The target was an iron-sulfur cluster biosynthesis family protein from Bacillales.

Target sequence: MELTEIKSLESFISENVEVSILDEDGDDKAPFVKKEIIKAELCPDGTHLRIYFDRLQFFAVPLTAEVAISDDIWSAFDQQAGLTYVVKKGSGHSG

Starting minibinder sequence: GPSISREEVEDVAKEAFEKLVKKIGESKIVSVILEIEENEEEGTWDITINIRLRKEVEGLLKELEAAGLKIVEATQERKNVRIRLVLKAQ

A model of the two together, with the target as the first chain:
Amino acid sequence: MELTEIKSLESFISENVEVSILDEDGDDKAPFVKKEIIKAELCPDGTHLRIYFDRLQFFAVPLTAEVAISDDIWSAFDQQAGLTYVVKKGSGHSG
Amino acid sequence: GPSISREEVEDVAKEAFEKLVKKIGESKIVSVILEIEENEEEGTWDITINIRLRKEVEGLLKELEAAGLKIVEATQERKNVRIRLVLKAQ
């Protein structure tokens, strides 16, 4: 995971976002839920990026995940788990 | 009498969920959600730790219940594990 990919996620902090974890294996897809990102930091052993929505909940994104970035979407594909972590901005951002 | 603050309950809950995460392994975990709710009538706090796993793990609840945490309720539905703790406020 590159520094620029992490910096792109920083533009989502304090904004209204919709988040989900999509499962390629089928039936257990979570719907998109409205959240606010508080911070992102490495887990204790440094293998995953924890994306915190408040101090009491987080996604654990492996640093080996493939990140895809557009103006309004940050996503990370975890090949080993078959999961895609998705963060979407709630409104457009000029830039 | 003195009562436990929400901040103290959050600290206890954080310690408990980090112990659970450590026993399960970060690599098996997709997300963790901690819920804290006060029950003023009973003078207690309910802590619910929701863990989504990458894969269903057999026998995990037995291992977690045997770990020495004061678990009131532990359930698993496929990849979702729910652990409930109750703290007395008084």
């Amino acid at each position: 995971m590159e520094l620029t990919e992490i910096k792109s996620l920083e533009s989502f902090i304090s904004e209204n976002v919709e988040v989900s974890i999509l499962d390629e294996d089928g039936d257990d897809k979570a719907p998109f839920v409205k959240k606010e990102i508080i911070k992102a930091e490495l887990c204790p052993d440094g293998t995953h990026l924890r994306i915190y929505f408040d101090r009491l909940q987080f996604f654990a994104v492996p640093l080996t995940a493939e990140v895809a970035i557009s103006d309004d979407i940050w996503s990370a594909f975890d090949q080993q788990a078959g999961l895609t972590y998705v963060v979407k901005k709630g409104s457009g951002h000029s830039g | 009498g003195p009562s436990i603050s929400r901040e103290e309950v959050e600290d206890v809950a954080k310690e408990a969920f980090e112990k659970l995460v450590k026993k399960i392994g970060e690599s098996k975990i997709v997300s963790v959600i901690l819920e804290i709710e006060e029950n003023e009538e009973e003078g207690t706090w309910d802590i619910t730790i929701n863990i989504r796993l990458r894969k269903e793990v057999e026998g995990l609840l037995k291992e977690l219940e045997a770990a020495g945490l004061k678990i009131v309720e532990a359930t698993q539905e496929r990849k979702n594990v729910r652990i409930r703790l109750v703290l007395k406020a008084q």

All structures and outcomes described here were computed rather than measured, so real binding may differ.

## Step 1: F17Y

The mutation F17Y, in the binder's first helix, left predicted binding unchanged. Both rings rested against the target's Phe58, so the added hydroxyl seemed to offer little. Elsewhere, binder Lys79 gained a salt bridge to target Glu24, and binder Arg52 lost contact with target Ile21. The starting design remained the reference, the best so far.

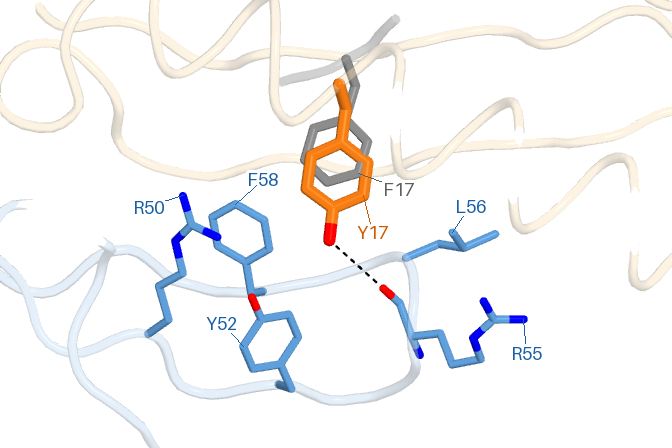
F17Y near target Arg50, Tyr52, Arg55, Leu56 and Phe58, with the old side chain gray, the new one orange and target residues blue. Throughout, dashed lines are the polar contacts of just the one model drawn; the text follows the consensus of the predictions, so the two can differ.

## Step 2: V30W and R54V

With V30W in the first strand and R54V in a loop, computed binding went down sharply. Val30 had nestled among target Ile21, Leu83 and Tyr85 while hydrogen-bonding to the backbone of target Ala60, and Arg54 had touched target Ala81. The variant could not be placed reliably on the target. Tryptophan may have been too bulky, but this step did not separate the two mutations.

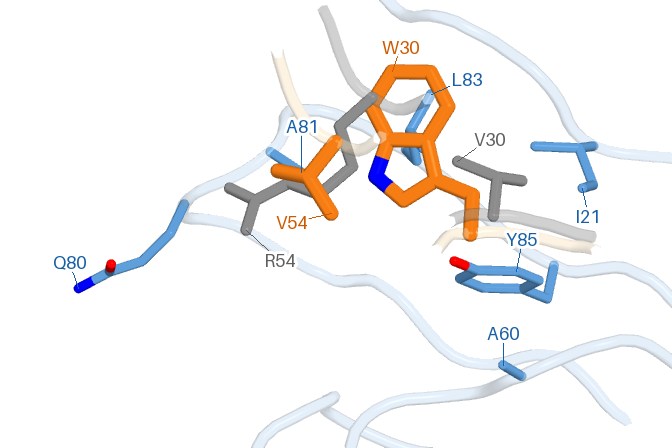
V30W and R54V with target Ile21, Ala60, Ala81, Leu83 and Tyr85.

## Step 3: D46Y

Predicted binding was about the same after D46Y, in the second strand. Neither side chain made a lasting contact with the target. Binder Arg54 gained a hydrogen bond to the backbone of target Ala60 without evident benefit, and the mutation was not kept.

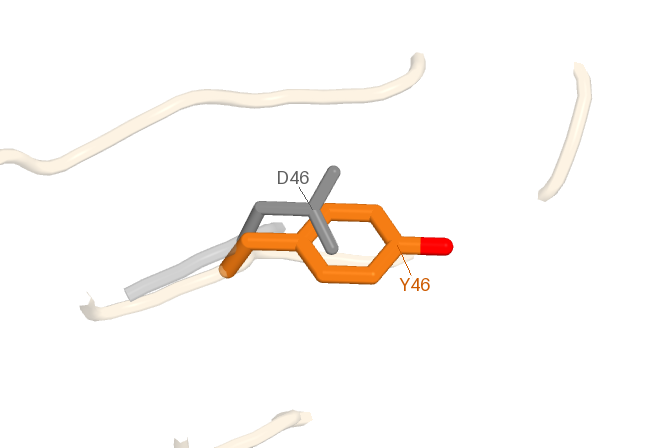
D46Y, with no target residue close enough to be drawn.

## Step 4: R54M

The loop mutation R54M gave a far poorer predicted binder and was dropped. Arginine had lain against target Ala81, whereas methionine left the binder's position uncertain. That modest original contact did not explain so large an effect.

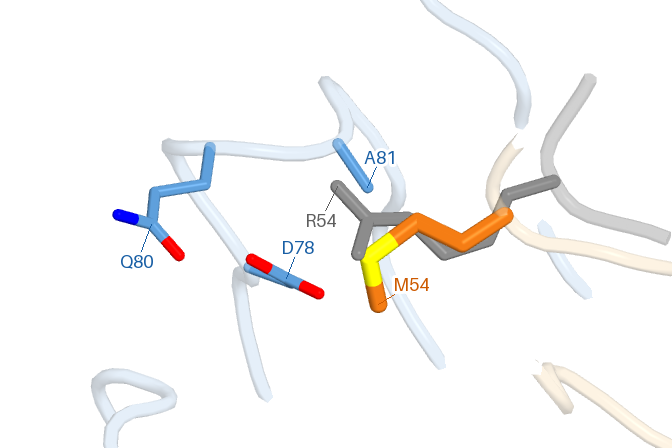
R54M beside target Asp78, Gln80 and Ala81.

## Step 5: R54V

R54V alone left computed binding level, and the reference stood. Valine only grazed target Ala81, while binder Glu26 added contact with target Arg50. Arginine was evidently dispensable at position 54, which pointed to V30W as the likelier cause of the loss in step 2.

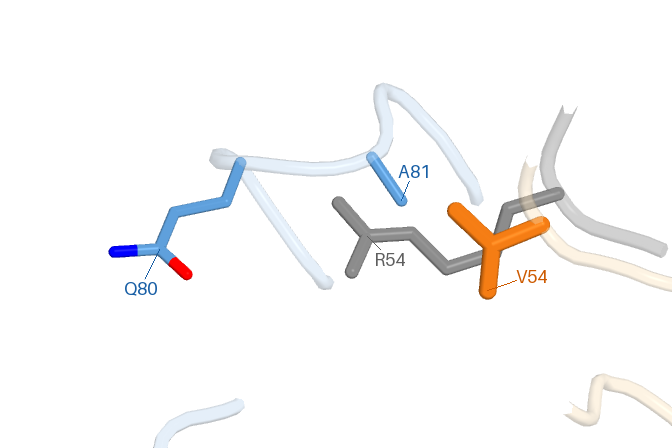
R54V beside target Gln80 and Ala81.

## Step 6: E18K

Carrying E18K in its first helix, the design was predicted to bind more weakly and was set aside. Glu18 had formed a salt bridge with target Arg50, and no dependable arrangement emerged with lysine. The charge reversal probably replaced an attraction with a repulsion.

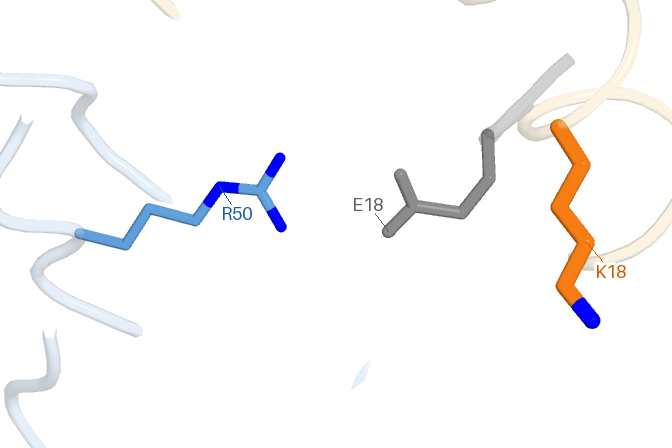
E18K with target Arg50.

## Step 7: K19E

Reversing the neighboring charge with K19E made no appreciable difference to predicted binding, so the reference stayed. Neither residue engaged the target steadily. A helix turns about 100 degrees per residue, so adjacent side chains can have very different roles.

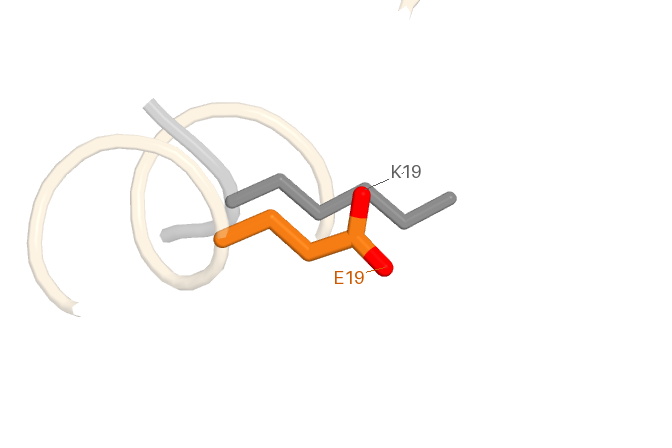
K19E, with no target residue near enough to show.

## Step 8: E10Y

Computed binding held steady with E10Y, also in the first helix. Glu10 had made a salt bridge to target Arg55 and touched target Leu56. Tyrosine leaned on both, and binder Glu7 picked up a salt bridge to that arginine, perhaps compensating for the lost charge. The mutation was not retained.

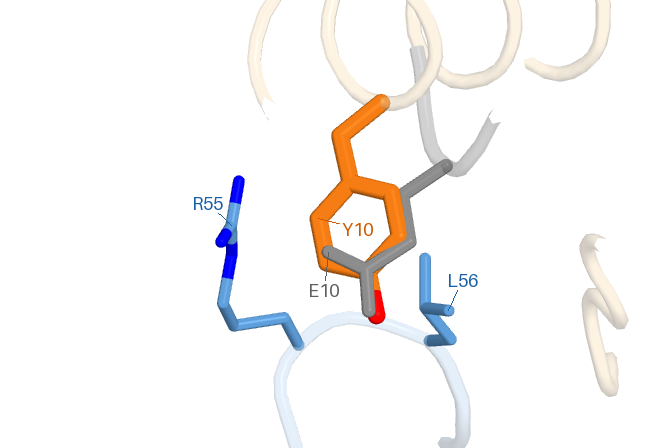
E10Y next to target Arg55 and Leu56.

## Step 9: I33N and K79Y

Together, I33N in the first strand and K79Y in the second helix greatly improved predicted binding, and this variant became the reference. Asn33 lay against target Gln57, as isoleucine had. Lys79 had brushed target Asp23, while Tyr79 had no consistent partner. A polar amide may suit a glutamine neighbor, but the contacts did not explain the size of the gain, and neither mutation could be credited alone.

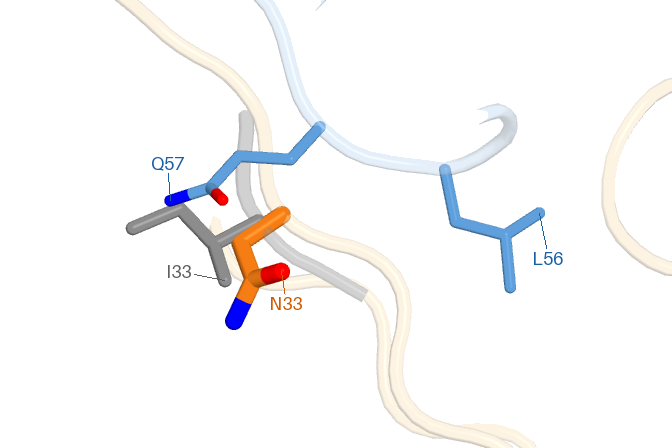
I33N with target Leu56 and Gln57.

## Step 10: V30W

On the new reference, V30W alone was expected to reduce affinity severely and was discarded. Valine had fitted against target Ile21, Leu83 and Tyr85, but tryptophan gave no trustworthy complex. This hydrophobic patch probably lacked room for a large ring so close to the backbone pairing with target Ala60.

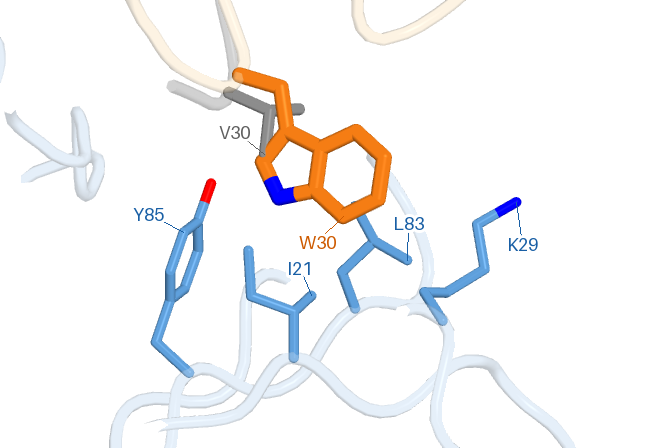
V30W among target Ile21, Lys29, Leu83 and Tyr85.

## Step 11: R52I

Computed binding went down with R52I, in the second strand, so arginine was kept. Its light contacts with target Ile21 and Leu83 disappeared, possibly because isoleucine was too short. Binder Lys14 also came near the like-charged target Lys39, and binder Arg54 lost a hydrogen bond to target Tyr85. A new contact between binder Gln90 and target Leu83 apparently did not compensate.

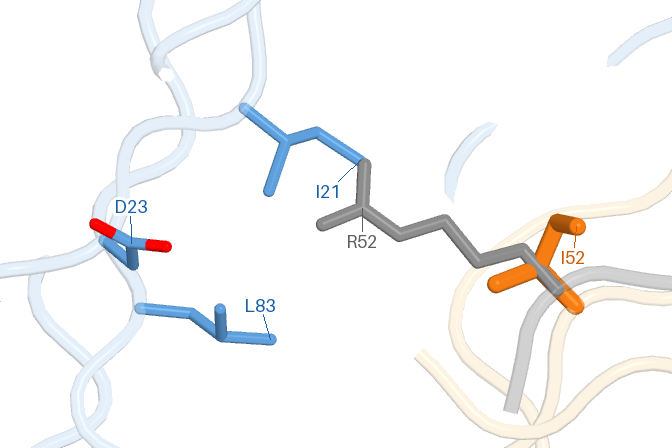
R52I near target Ile21, Asp23 and Leu83.

## Step 12: F17D and V32A

Combining F17D in the first helix with V32A in the first strand produced a much poorer predicted binder, and neither was kept. Both original side chains had touched target Phe58, with Val32 also hydrogen-bonding to its backbone. The variant had no well-defined placement. A charge and a smaller side chain plausibly stripped the target ring of hydrophobic cover, though each mutation's share was unknown.

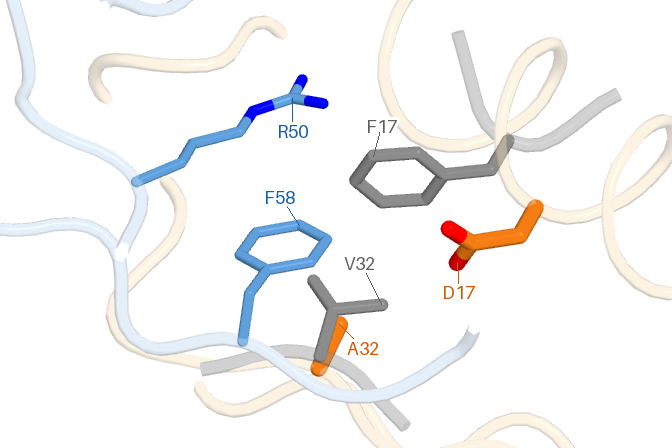
V32A and F17D with target Arg50 and Phe58.

## Step 13: F17L

The F17L variant was predicted to bind more tightly and became the reference. Leucine only skimmed target Phe58, where phenylalanine had made fuller contact, and the hydrogen bond from binder Arg54 to target Tyr85 was lost. The contacts therefore did not explain the gain, although a smaller hydrophobic residue may have let the helix settle more comfortably.

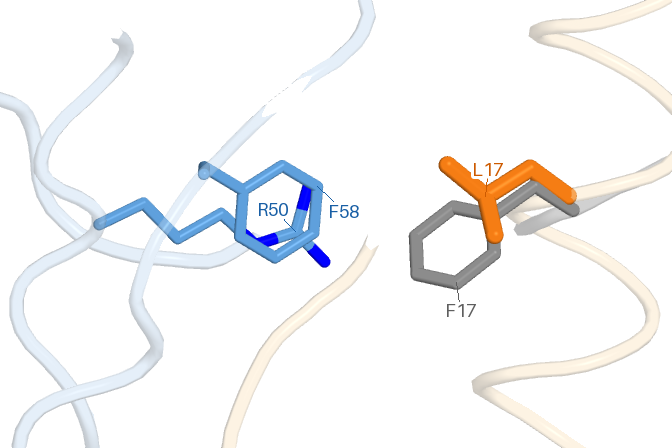
F17L near target Arg50 and Phe58.

## Step 14: D11N and E18Q

Predicted binding was reduced by D11N and E18Q, both in the first helix, and the pair was rejected. In the reference, Asp11 had formed a salt bridge with target Arg55, and Glu18 with target Arg50. Neither amide held a steady contact. Since these substitutions roughly preserved size, the missing charge was the likely cause, at one position or both.

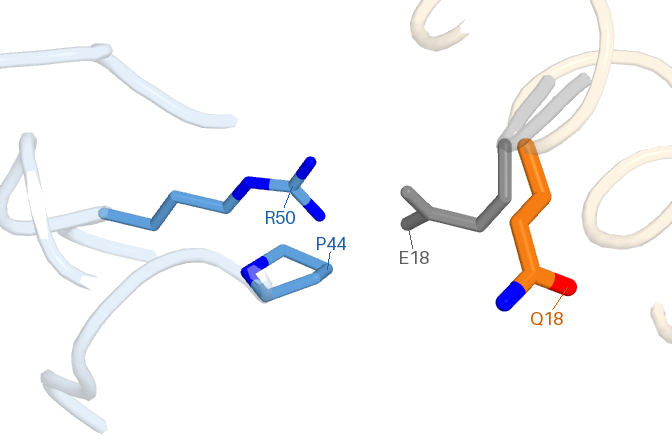
E18Q with target Pro44 and Arg50.

## Step 15: E26S and K55L

The loop mutations E26S and K55L were expected to reduce affinity and were not carried forward. Glu26 had lain along target Cys43 and His48 and formed a salt bridge with target Arg50. Ser26 instead hydrogen-bonded to target Asp45 and made a backbone hydrogen bond with target His48. Position 55 had no stable contact before or after, so losing the glutamate seemed the likelier cause, though it was not tested alone.

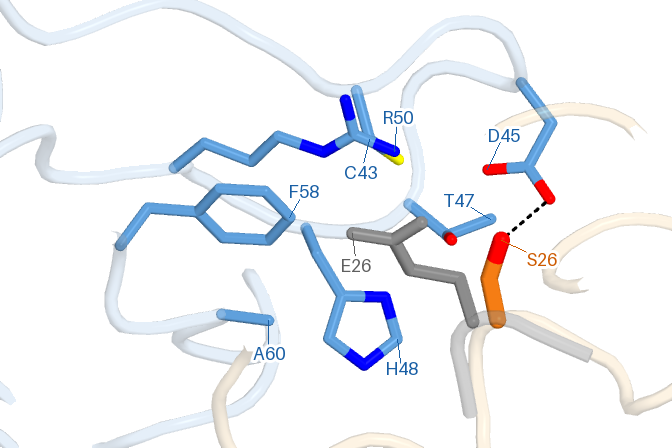
E26S among target Cys43, Asp45, His48 and Arg50.

## Step 16: L17E and E18L

Computed binding fell steeply when L17E and E18L swapped two neighbors in the first helix, so the reference stood. Glu17 touched target Leu56 rather than Phe58, Leu18 could not maintain the salt bridge to target Arg50, and binder Glu10 lost contact with target Leu56. Net charge was unchanged, suggesting that the placement of the acidic and hydrophobic groups was what mattered.

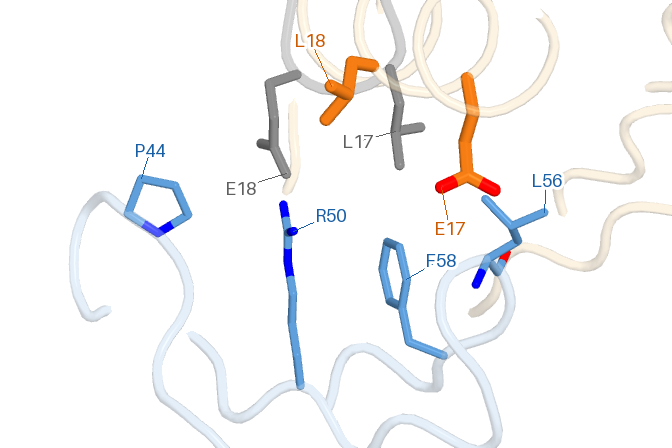
L17E and E18L with target Pro44, Arg50, Leu56 and Phe58.

## Step 17: V30Y and L34E

With V30Y and L34E in the first strand, the design was predicted to bind far more weakly, and both were dropped. The backbone hydrogen bonds to target Ala60 and Leu56 survived. Tyr30 still touched target Ile21 and Tyr85 but lost Leu83, while Glu34 replaced leucine against target Leu56. An oversized ring, a charge beside a nonpolar surface, or both could have been responsible.

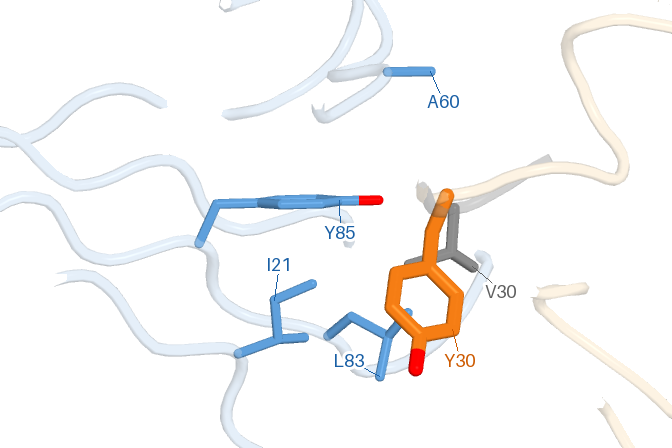
V30Y with target Ile21, Ala60, Leu83 and Tyr85.

## Step 18: L34V

L34V, in the first strand, was expected to enhance affinity and joined the reference. Like leucine, valine touched target Leu56 and hydrogen-bonded with it backbone to backbone, so the contacts showed no clear cause. Valine's beta-branched side chain favors strand conformations and may have steadied the pairing while keeping it hydrophobic.

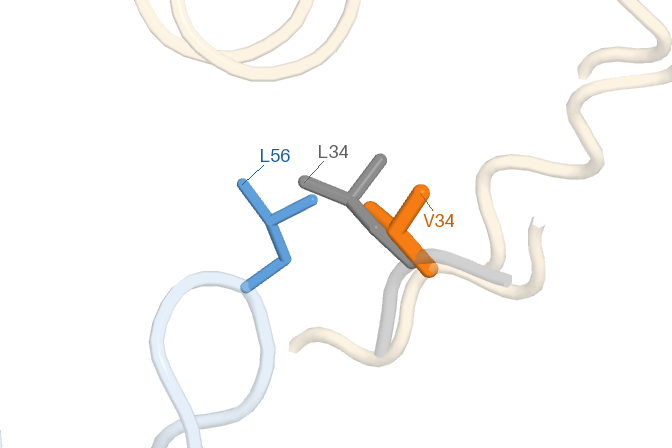
L34V beside target Leu56.

## The final design

The best design overall carried F17L, I33N, L34V and K79Y. It was a far better predicted binder than the start, and its interface was modelled with confidence.

Final sequence: GPSISREEVEDVAKEALEKLVKKIGESKIVSVNVEIEENEEEGTWDITINIRLRKEVEGLLKELEAAGLKIVEATQERYNVRIRLVLKAQ

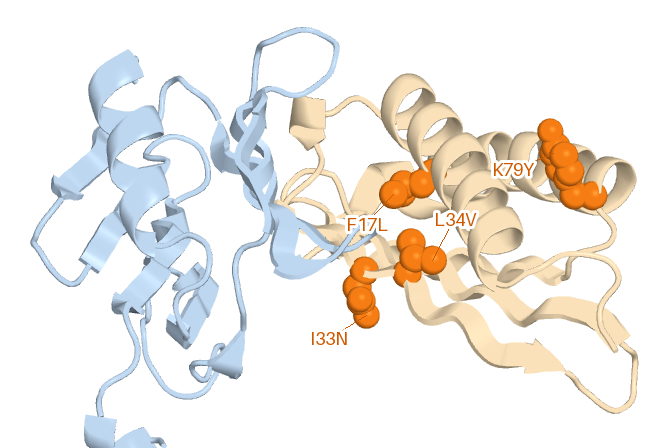
The final complex, with the target pale blue, the binder pale orange and side chains that differ from the start as orange spheres.

The predictions favored a binder strand whose positions 30, 32 and 34 paired through the backbone with target Ala60, Phe58 and Leu56. Compact, hydrophobic valines suited all three. Between them, binder Ser31 and Asn33 met target Phe59 and Gln57, although the asparagine was tested only together with K79Y. At binder position 17, leucine was preferred to phenylalanine.

Around this core, the predictions favored acidic side chains facing the target's arginines: binder Glu18 and Glu26 toward Arg50, and binder Glu10 and Asp11 toward Arg55, with position 10 also accepting tyrosine. Binder Arg52 was preferable to isoleucine. Binder Arg54, which ended in a salt bridge with target Asp78, had tolerated replacement by valine but not methionine.

The clearest changes to avoid in the modelled interface were tryptophan at binder position 30 and lysine at 18. Paired mutations also argued, less directly, against tyrosine at 30, alanine at 32, acids at 17 or 34, and neutralizing the acids at 11, 18 or 26.